# Tuning a nanobody against hemagglutinin HagB

The target is hemagglutinin protein HagB from Flavobacteriales.

Target sequence: MKNLHFNSRITEVGDVANRLAVLYKGTTTLQDDAFLKNLLSEVQTQGDAITEAIKKDKAVSKLEDADAERDEAIRVLDKMLKAYEVFPVENTKAHGQKIATIFKKYGVKITEENYSSESNLIDSLLKELSASEVQASVTALSGVSEAIAQIRTTQEEFARLRLQYEEAFTENLSKVSASSLRKPLLGLINKKLIPYLVAMTLVDGAKYTAFADKVAKIIDDMNEVVKARGKKK

Starting nanobody, numbered sequentially along the chain: EVQLVESGGGQVETGGSLRLSCQASGSVDTILFVAWFRQRPGKEREFVATILMFAPFTTYGSSVKGRFTISRDNAKSTVYLQMNSLKPEDTAVYYCYAYLENGESWGQGTQVTVSS

Co-folded model of the target and the binder:
């Protein structure tokens, strides 16, 4: 029986682990082997941990991108107001100074806050900029209405993605990155599960050979994917 | 690369005891399990006992269960087969086998003869 290739990607090792656990659950003749049951329970646990860590890493990346988008929208408004508050046309400058006075209560520094603090500060800024007494100045300054709308759109998208993240991760399941989970699961398969199955086919081939052959097939098929990838590049 | 050397074979009367030793040398940290096999006169080689290197787990062939005990001494890189209540049908050449991370190894065997 060949080992799972050490160059297998984390998603590939996780897939093998899940398939081995499903195969074992369907193998009624081996449910009385407490040692094998414990091995495959651990394989499933580590496979599940990889799946959850990948989900969490993707969700965190989406939140970081959405935060960067609202941060950029805030910086665009800051730059526009810095230009308008010194504009060479007196009426335009007066409108620019009015909006800039409101914006400076918050400042571009709000982009440096934690997610909750930044969201609250953006909501407060947008509320002040929507006031009826401010709208004449917003309208008078070309592009300012559109910049405010972009801040609102990126804030709404961030809030949506943050809620999706919070719903998916009601508990902190792991602080460990997906990449650190790969090597332990490879070791469990190659240095414990495989040797156990080789030993037990020597002890009772009639009971274990069919399962061991199916395990070997799953591993061999994945090893072909890994080998084909290396040769094509 | 692992070399296996069996010792402790010999002649003993029915009901007696012997202790076989299998000493490993070379890349001994690559051994994943050790097993004992035997070949009785005119019979095929058969499984006797195995011990895992990564867990406190042993198992035995049905004909020796309760009479034989496999154990290991990691400091000496040695696996033992304690054979008690020996019977004439236990007369065989006993082989040590090691399953490795990258291959397998066999010893040359040791003769056990149980007289009536």
């Amino acid at each position: 029986m060949k080992n799972l290739h050490f160059n297998s990607r984390i998603t590939e090792v996780g897939d093998v682990a899940n398939r081995l656990a499903v195969l074992y659950k369907g193998t009624t003749t081996l449910q009385d082997d407490a040692f094998l049951k414990n091995l495959l329970s651990e394989v499933q646990t580590q496979g599940d941990a990889i799946t959850e860590a990948i989900k969490k890493d993707k969700a965190v990346s989406k939140l970081e991108d959405a935060d960067a988008e609202r941060d950029e929208a805030i910086r665009v408004l800051d730059k526009m107001l810095k230009a308008y508050e010194v504009f060479p046309v007196e009426n335009t400058k007066a409108h620019g100074q009015k909006i800039a006075t409101i914006f400076k209560k918050y400042g571009v520094k709000i982009t440096e806050e934690n997610y909750s603090s930044e969201s609250n500060l953006i909501d407060s800024l947008l509320k002040e900029l929507s006031a009826s007494e401010v709208q004449a100045s917003v309208t008078a300054l070309s592009g300012v209405s559109e910049a405010i709308a972009q801040i609102r759109t990126t804030q709404e998208e961030f809030a949506r993605l943050r809620l999706q993240y919070e719903e998916a991760f009601t508990e902190n399941l792991s602080k460990v990155s997906a990449s650190s989970l790969r090597k332990p699961l490879l070791g469990l398969i190659n240095k414990k599960l495989i040797p156990y199955l080789v030993a037990m086919t020597l002890v009772d081939g009639a009971k274990y050979t069919a399962f061991a052959d199916k395990v070997a097939k799953i591993i061999d098929d994945m090893n072909e994917v890994v080998k084909a990838r290396g040769k094509k590049k | 690369e692992v070399q296996l050397v069996e010792s402790g074979g010999g002649q003993v009367e029915t009901g007696g005891s012997l202790r076989l030793s299998c000493q490993a040398s070379g890349s001994v940290d690559t051994i994943l399990f050790v097993a004992w096999f035997r070949q009785r006169p005119g019979k095929e080689r058969e499984f006797v006992a195995t011990i895992l290197m990564f867990a406190p787990f042993t198992t035995y062939g049905s004909s020796v269960k309760g009479r034989f005990t496999i154990s290991r001494d990691n400091a000496k890189s040695t696996v033992y087969l304690q054979m008690n209540s020996l019977k004439p049908e236990d007369t065989a050449v006993y082989y040590c086998y090691a399953y490795l991370e990258n291959g397998e190894s066999w010893g040359q065997g040791t003769q056990v003869t149980v007289s009536s």

All structures and binding outcomes here are computed predictions, with no experiments behind them.

## Step 1: Phe57Tyr

Problem: Phe57, in the binder's CDR2 loop, rests against the target's Phe35, Tyr196 and Met200. Is Phe57Tyr expected to keep, gain or lose binding?

Solution: It is likely to lose binding, so Phe57 stays. The variant cannot be placed reliably on the target. Tyrosine adds only a hydroxyl, which may be costly to bury among these largely nonpolar neighbors.

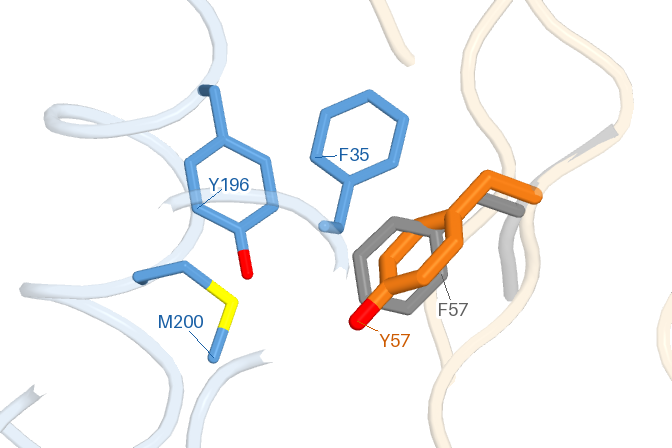
Phe57Tyr, with the old side chain in gray, the new one in orange, and target residues Phe35, Tyr196 and Met200 in blue. Only one of the repeated predictions is pictured each time, with dashes for its possible hydrogen bonds; the text counts only contacts that most of the models share.

## Step 2: Phe33Leu

Problem: The binder's Phe33, in CDR1, covers Pro195, Val198, Ala199 and Leu202 on a target helix. Does Phe33Leu damage the interface?

Solution: Yes, binding likely suffers, and the substitution is dropped. No dependable binding arrangement emerges. Leucine is hydrophobic too, but probably cannot cover this patch as a broad, flat ring does.

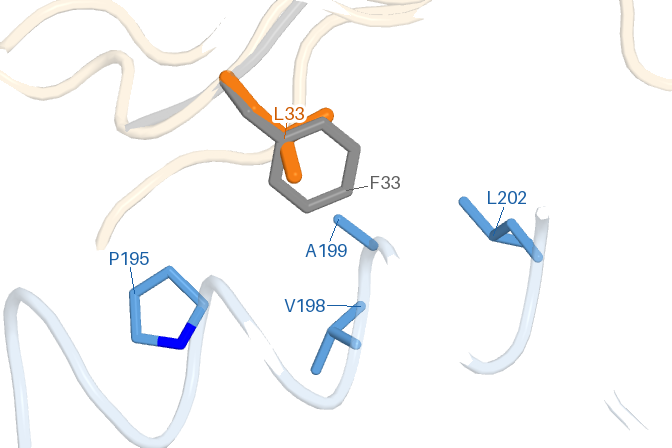
Phe33Leu overlaid on the earlier pose, with target residues Pro195, Val198, Ala199 and Leu202.

## Step 3: Leu32Ile

Problem: Next door in CDR1, Leu32 touches the target's Lys191 and Pro195. Could Leu32Ile give the binder a tighter hold?

Solution: No, the predicted hold is looser, so Leu32 remains. The binder's placement becomes uncertain. Isoleucine branches closer to the backbone than leucine, which may crowd the loop.

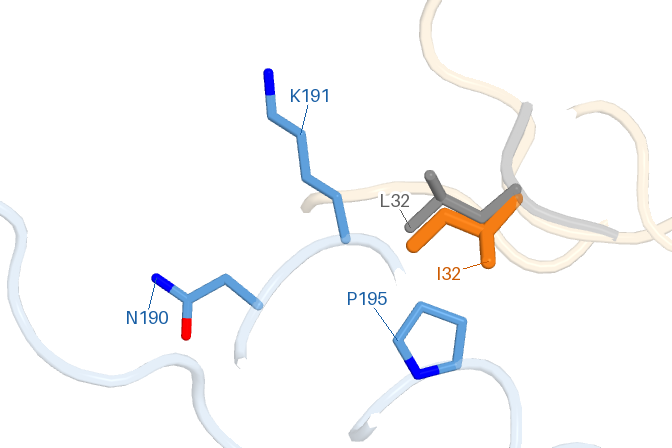
Leu32Ile overlaid on the earlier pose, with target residues Asn190, Lys191 and Pro195.

## Step 4: Phe33Arg

Problem: Phe33Arg replaces the binder ring lying over the target's Pro195, Val198, Ala199 and Leu202. Before it goes on the order sheet, does it hurt binding?

Solution: Yes, binding is predicted to suffer, and Phe33 stays. No convincing complex forms in the model. Arginine presumably finds nothing on this nonpolar patch to offset its charge.

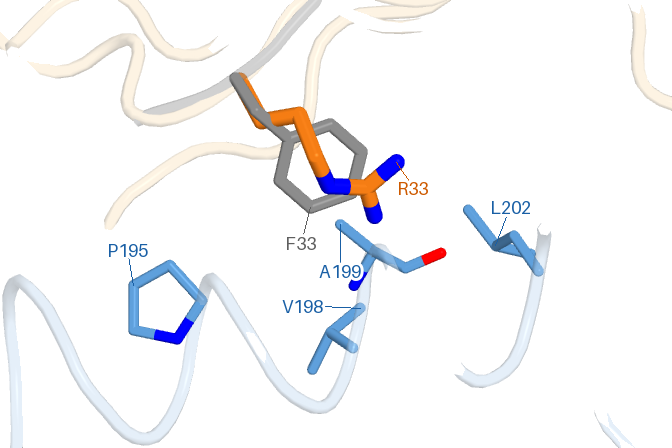
Phe33Arg overlaid on the earlier pose, beside target residues Pro195, Val198, Ala199 and Leu202.

## Step 5: Tyr99Val

Problem: Tyr99, in the binder's CDR3, leans on the target's Pro195 and Val198. If Tyr99Val were made, would binding suffer?

Solution: No, it is expected to hold about steady, which leaves the running best unchanged. However, the binder adopts a different pose, with Val99 against the target's Val86. The tie therefore does not show that valine can fill tyrosine's role at the original site.

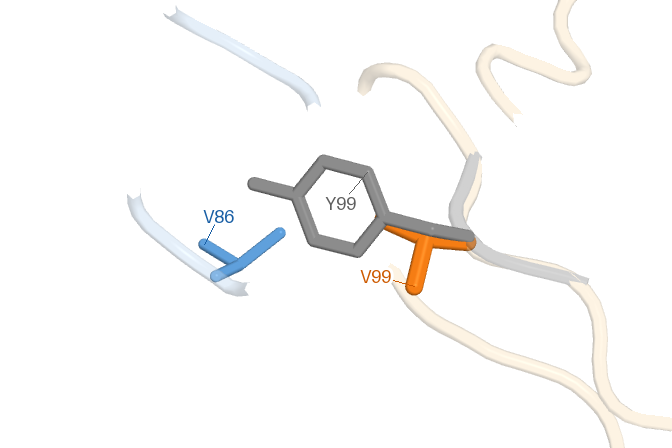
Tyr99Val near target residue Val86, with the old binder overlaid on the new pose.

## Step 6: Phe33Tyr

Problem: Phe33Tyr adds a hydroxyl to the binder ring that meets the target's Pro195, Val198, Ala199 and Leu202. Should we expect it to keep, gain or lose binding?

Solution: It is likely to lose binding and is set aside. Where the variant sits is unclear. Being aromatic is apparently not enough here, and the hydroxyl may lack room or a hydrogen-bond partner.

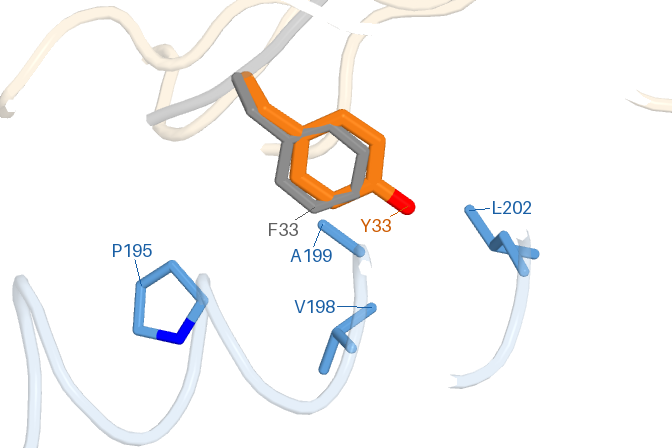
Phe33Tyr overlaid on the earlier pose, with target residues Pro195, Val198, Ala199 and Leu202.

## Step 7: Ala55Thr

Problem: Ala55, in the binder's CDR2, touches the target's Phe35. Does Ala55Thr damage the interface?

Solution: No, it likely benefits binding a great deal, and the variant becomes the running best. Thr55 still touches Phe35, but other contacts shift. The binder's Leu52 and Phe54 leave that target ring, and Phe54 trades the target's Lys192 for Lys191. The binder's Tyr99 gains a hydrogen bond to the backbone of target Met1. Threonine's modest extra bulk may settle the binder into a better fit.

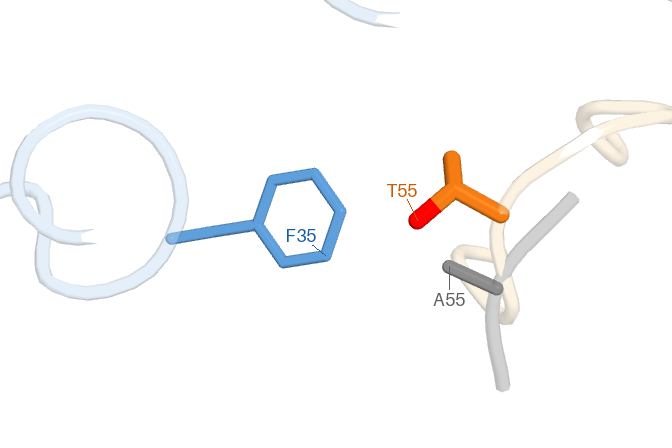
Ala55Thr beside target residue Phe35.

## Step 8: Phe57Tyr

Problem: With Thr55 in place, the binder's Phe57 still meets the target's Phe35, Tyr196 and Met200. Could Phe57Tyr tighten the hold in this setting?

Solution: No, the modelled hold is far looser, so Phe57 is retained. Again the variant finds no reliable placement. Losses in both settings suggest that this hydrophobic site tolerates the hydroxyl poorly.

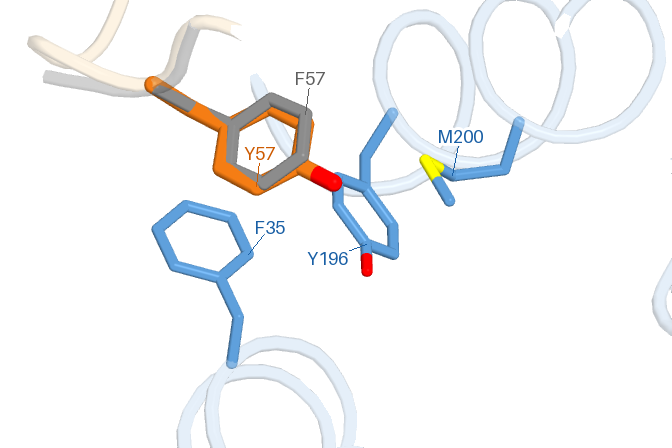
Phe57Tyr overlaid on the earlier pose, with target residues Phe35, Tyr196 and Met200.

## Step 9: Leu52Phe

Problem: Leu52, in the binder's CDR2, now lies against the target's Tyr196. Before we order Leu52Phe, does it hurt binding?

Solution: Yes, predicted binding suffers, and Leu52 stays. Phe52 keeps Tyr196 and reaches the target's Ala199. Meanwhile, the binder's Phe54 swaps target Lys191 for Phe35, Lys192 and Pro195, and the binder's Phe57 loses target Phe35 and Met200. The larger side chain seems to gain contact at the expense of Phe57.

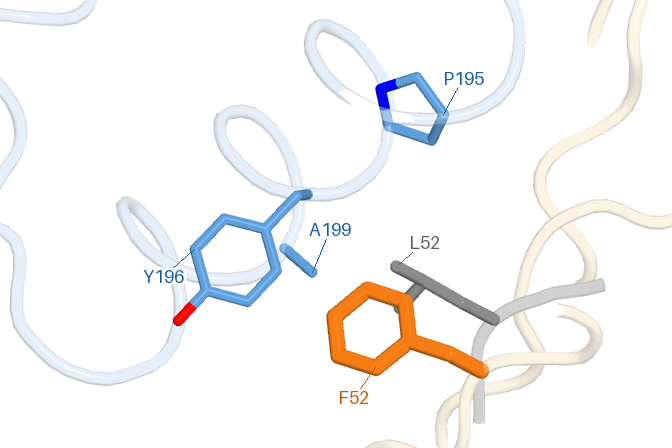
Leu52Phe with target residues Pro195, Tyr196 and Ala199.

## Step 10: Leu32Gln

Problem: In the running best, the binder's Leu32 touches the target's Pro195. If Leu32Gln were made, would binding suffer?

Solution: No, binding is predicted to improve, and Gln32 is carried forward. It touches the same proline, so the contacts do not explain the gain. Perhaps a flexible polar side chain suits this spot, without the branch near the backbone that isoleucine brings.

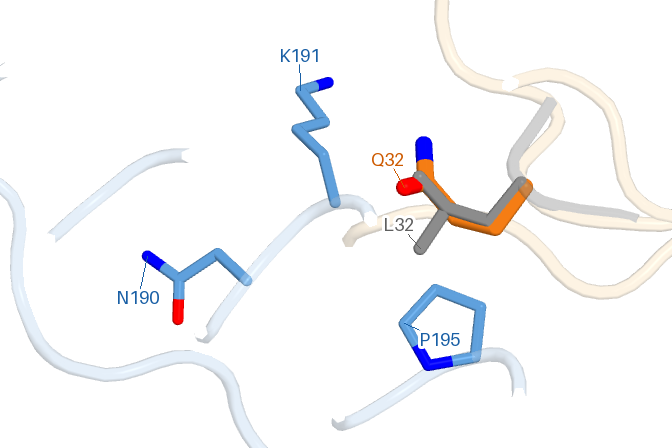
Leu32Gln with target residues Asn190, Lys191 and Pro195.

## Step 11: Asn102Glu

Problem: Asn102, in the binder's CDR3, has no consistent contact with the target. Is Asn102Glu expected to keep, gain or lose binding?

Solution: It is likely to keep it, and the running best stands. Glu102 also has no lasting partner on the target, which is probably why the added charge matters little.

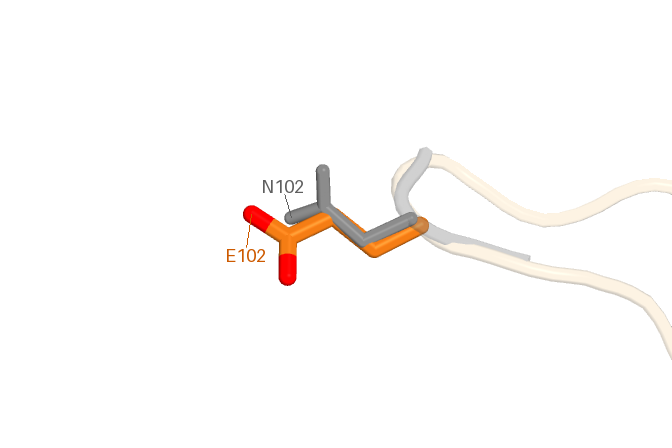
Asn102Glu, with no target residue close enough to draw.

## Step 12: Phe54Asn

Problem: Phe54, in the binder's CDR2, rests on the target's Lys191. Does Phe54Asn damage the interface?

Solution: No, it likely benefits binding, and Asn54 joins the running best. It stays against Lys191 and adds a hydrogen bond to that residue's backbone, while the binder's Thr55 gains contact with target Lys192. A small amide that can pair with the backbone appears more useful here than a large hydrophobic ring.

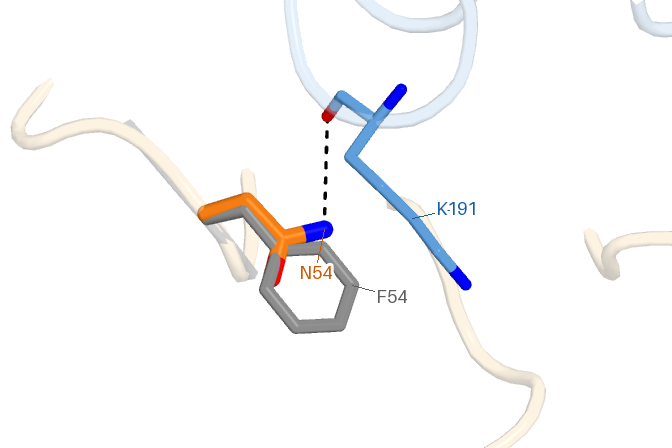
Phe54Asn beside target residue Lys191.

## Step 13: Asn102Glu

Problem: With Asn54 adopted, the binder's Asn102 still lacks a regular target partner. Could Asn102Glu give a tighter hold now?

Solution: No, the predicted hold stays similar, so Asn102 remains. Glutamate again makes no stable contact, suggesting that this position lies outside the working interface.

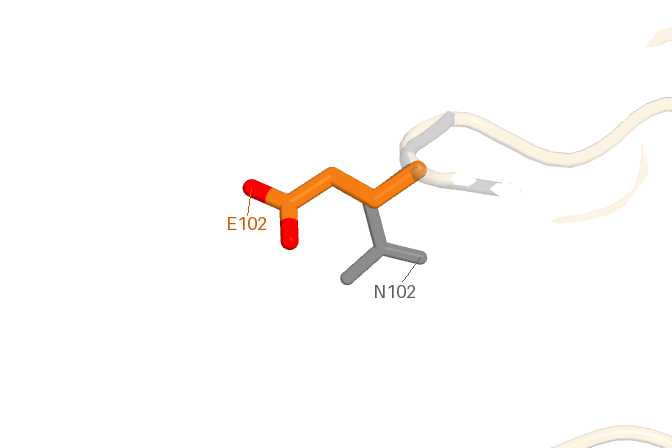
Asn102Glu, with no target residue near enough to show.

## Step 14: Glu101Met

Problem: Glu101, in the binder's CDR3, forms a salt bridge with the target's Lys191. Before Glu101Met goes on the order sheet, does it hurt binding?

Solution: No, it is predicted to be essentially neutral, and the running best keeps Glu101. Methionine gives up the salt bridge and only grazes the target's Asn3. The bridge may contribute little overall, as is common when water competes for surface charges.

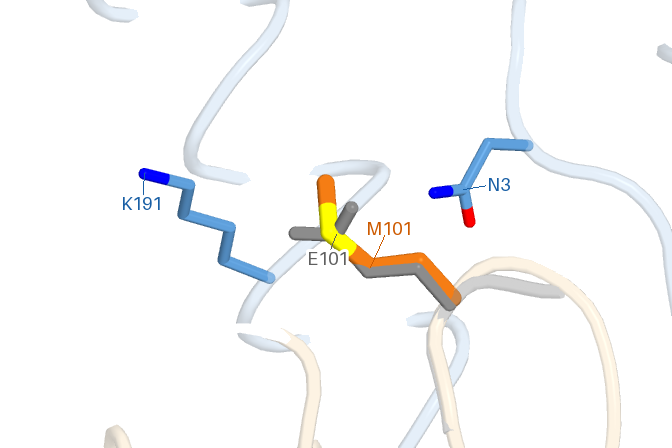
Glu101Met with target residues Asn3 and Lys191.

## Step 15: Phe33His

Problem: The binder's Phe33 still spans the target's Pro195, Val198, Ala199 and Leu202. If Phe33His were made, would binding suffer?

Solution: Yes, predicted binding suffers badly, and Phe33 stays. His33 keeps Val198 and Ala199 but loses Pro195 and Leu202. Its smaller, more polar ring seems unable to span the patch. Together with the leucine, arginine and tyrosine results, this suggests that both the shape and the nonpolar character of phenylalanine matter.

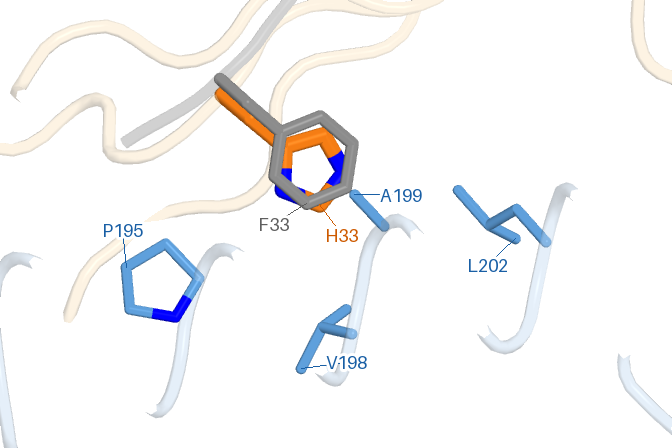
Phe33His with target residues Pro195, Val198, Ala199 and Leu202.

## Step 16: Thr55Arg

Problem: The binder's Thr55 sits against the target's Phe35 and Lys192. Is Thr55Arg expected to keep, gain or lose binding?

Solution: It is likely to lose binding by a wide margin, so Thr55 is retained. Arg55 keeps those contacts, reaches the target's Leu39 and forms a salt bridge with its Glu42, while the binder's Leu52 regains target Phe35. But arginine also puts a positive charge close to that of Lys192. Repulsion, perhaps with crowding, may outweigh the new contacts.

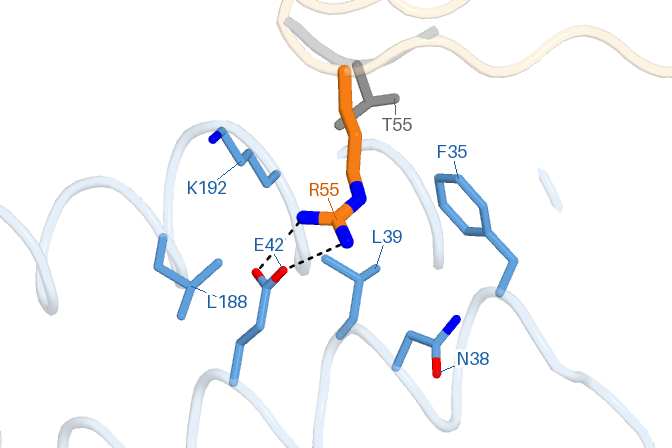
Thr55Arg with target residues including Phe35, Leu39, Glu42 and Lys192.

## The final design

The best design overall is Leu32Gln/Phe54Asn/Ala55Thr. It is predicted to bind far better than the starting nanobody, and its interface is modelled with confidence.

Final sequence: EVQLVESGGGQVETGGSLRLSCQASGSVDTIQFVAWFRQRPGKEREFVATILMNTPFTTYGSSVKGRFTISRDNAKSTVYLQMNSLKPEDTAVYYCYAYLENGESWGQGTQVTVSS

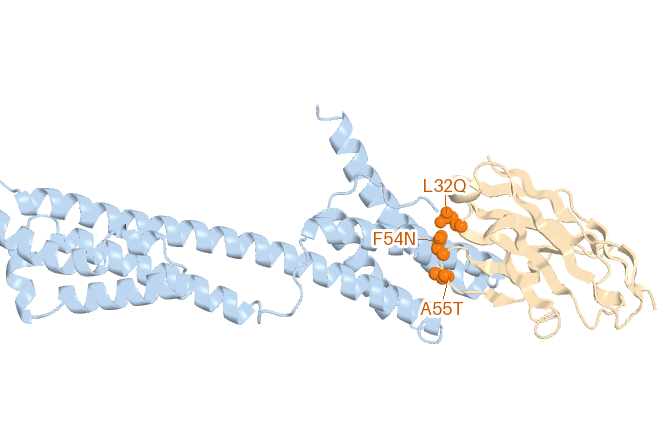
The whole final complex, with the target in pale blue, the binder in pale orange and the Leu32Gln/Phe54Asn/Ala55Thr side chains as orange spheres.

## What HagB wants from a binder

The predictions favor hydrophobic cover for the target's helical surface from Pro195 to Val203, together with its Phe35. Phenylalanine is preferred at binder positions 33 and 57, where every replacement tried weakens predicted binding. Leucine fares better than phenylalanine at binder position 52, against target Tyr196. Framework residues Phe37, Phe47 and Thr59 extend the cover to target Leu202 and Val203, though their importance is untested.

Around this core, the predictions favor uncharged polar side chains on the binder: threonine at 55 against target Phe35 and Lys192, asparagine at 54 to bond with the backbone of target Lys191, and glutamine at 32 against target Pro195. Binder positions 101 and 102 seem tolerant, while Tyr99 may help set the pose.

The predictions argue against shrinking the ring at binder position 33, adding polarity at 33 or 57, placing isoleucine at 32, adding bulk at 52, or putting a long, positively charged side chain at 55 beside the target's Lys192.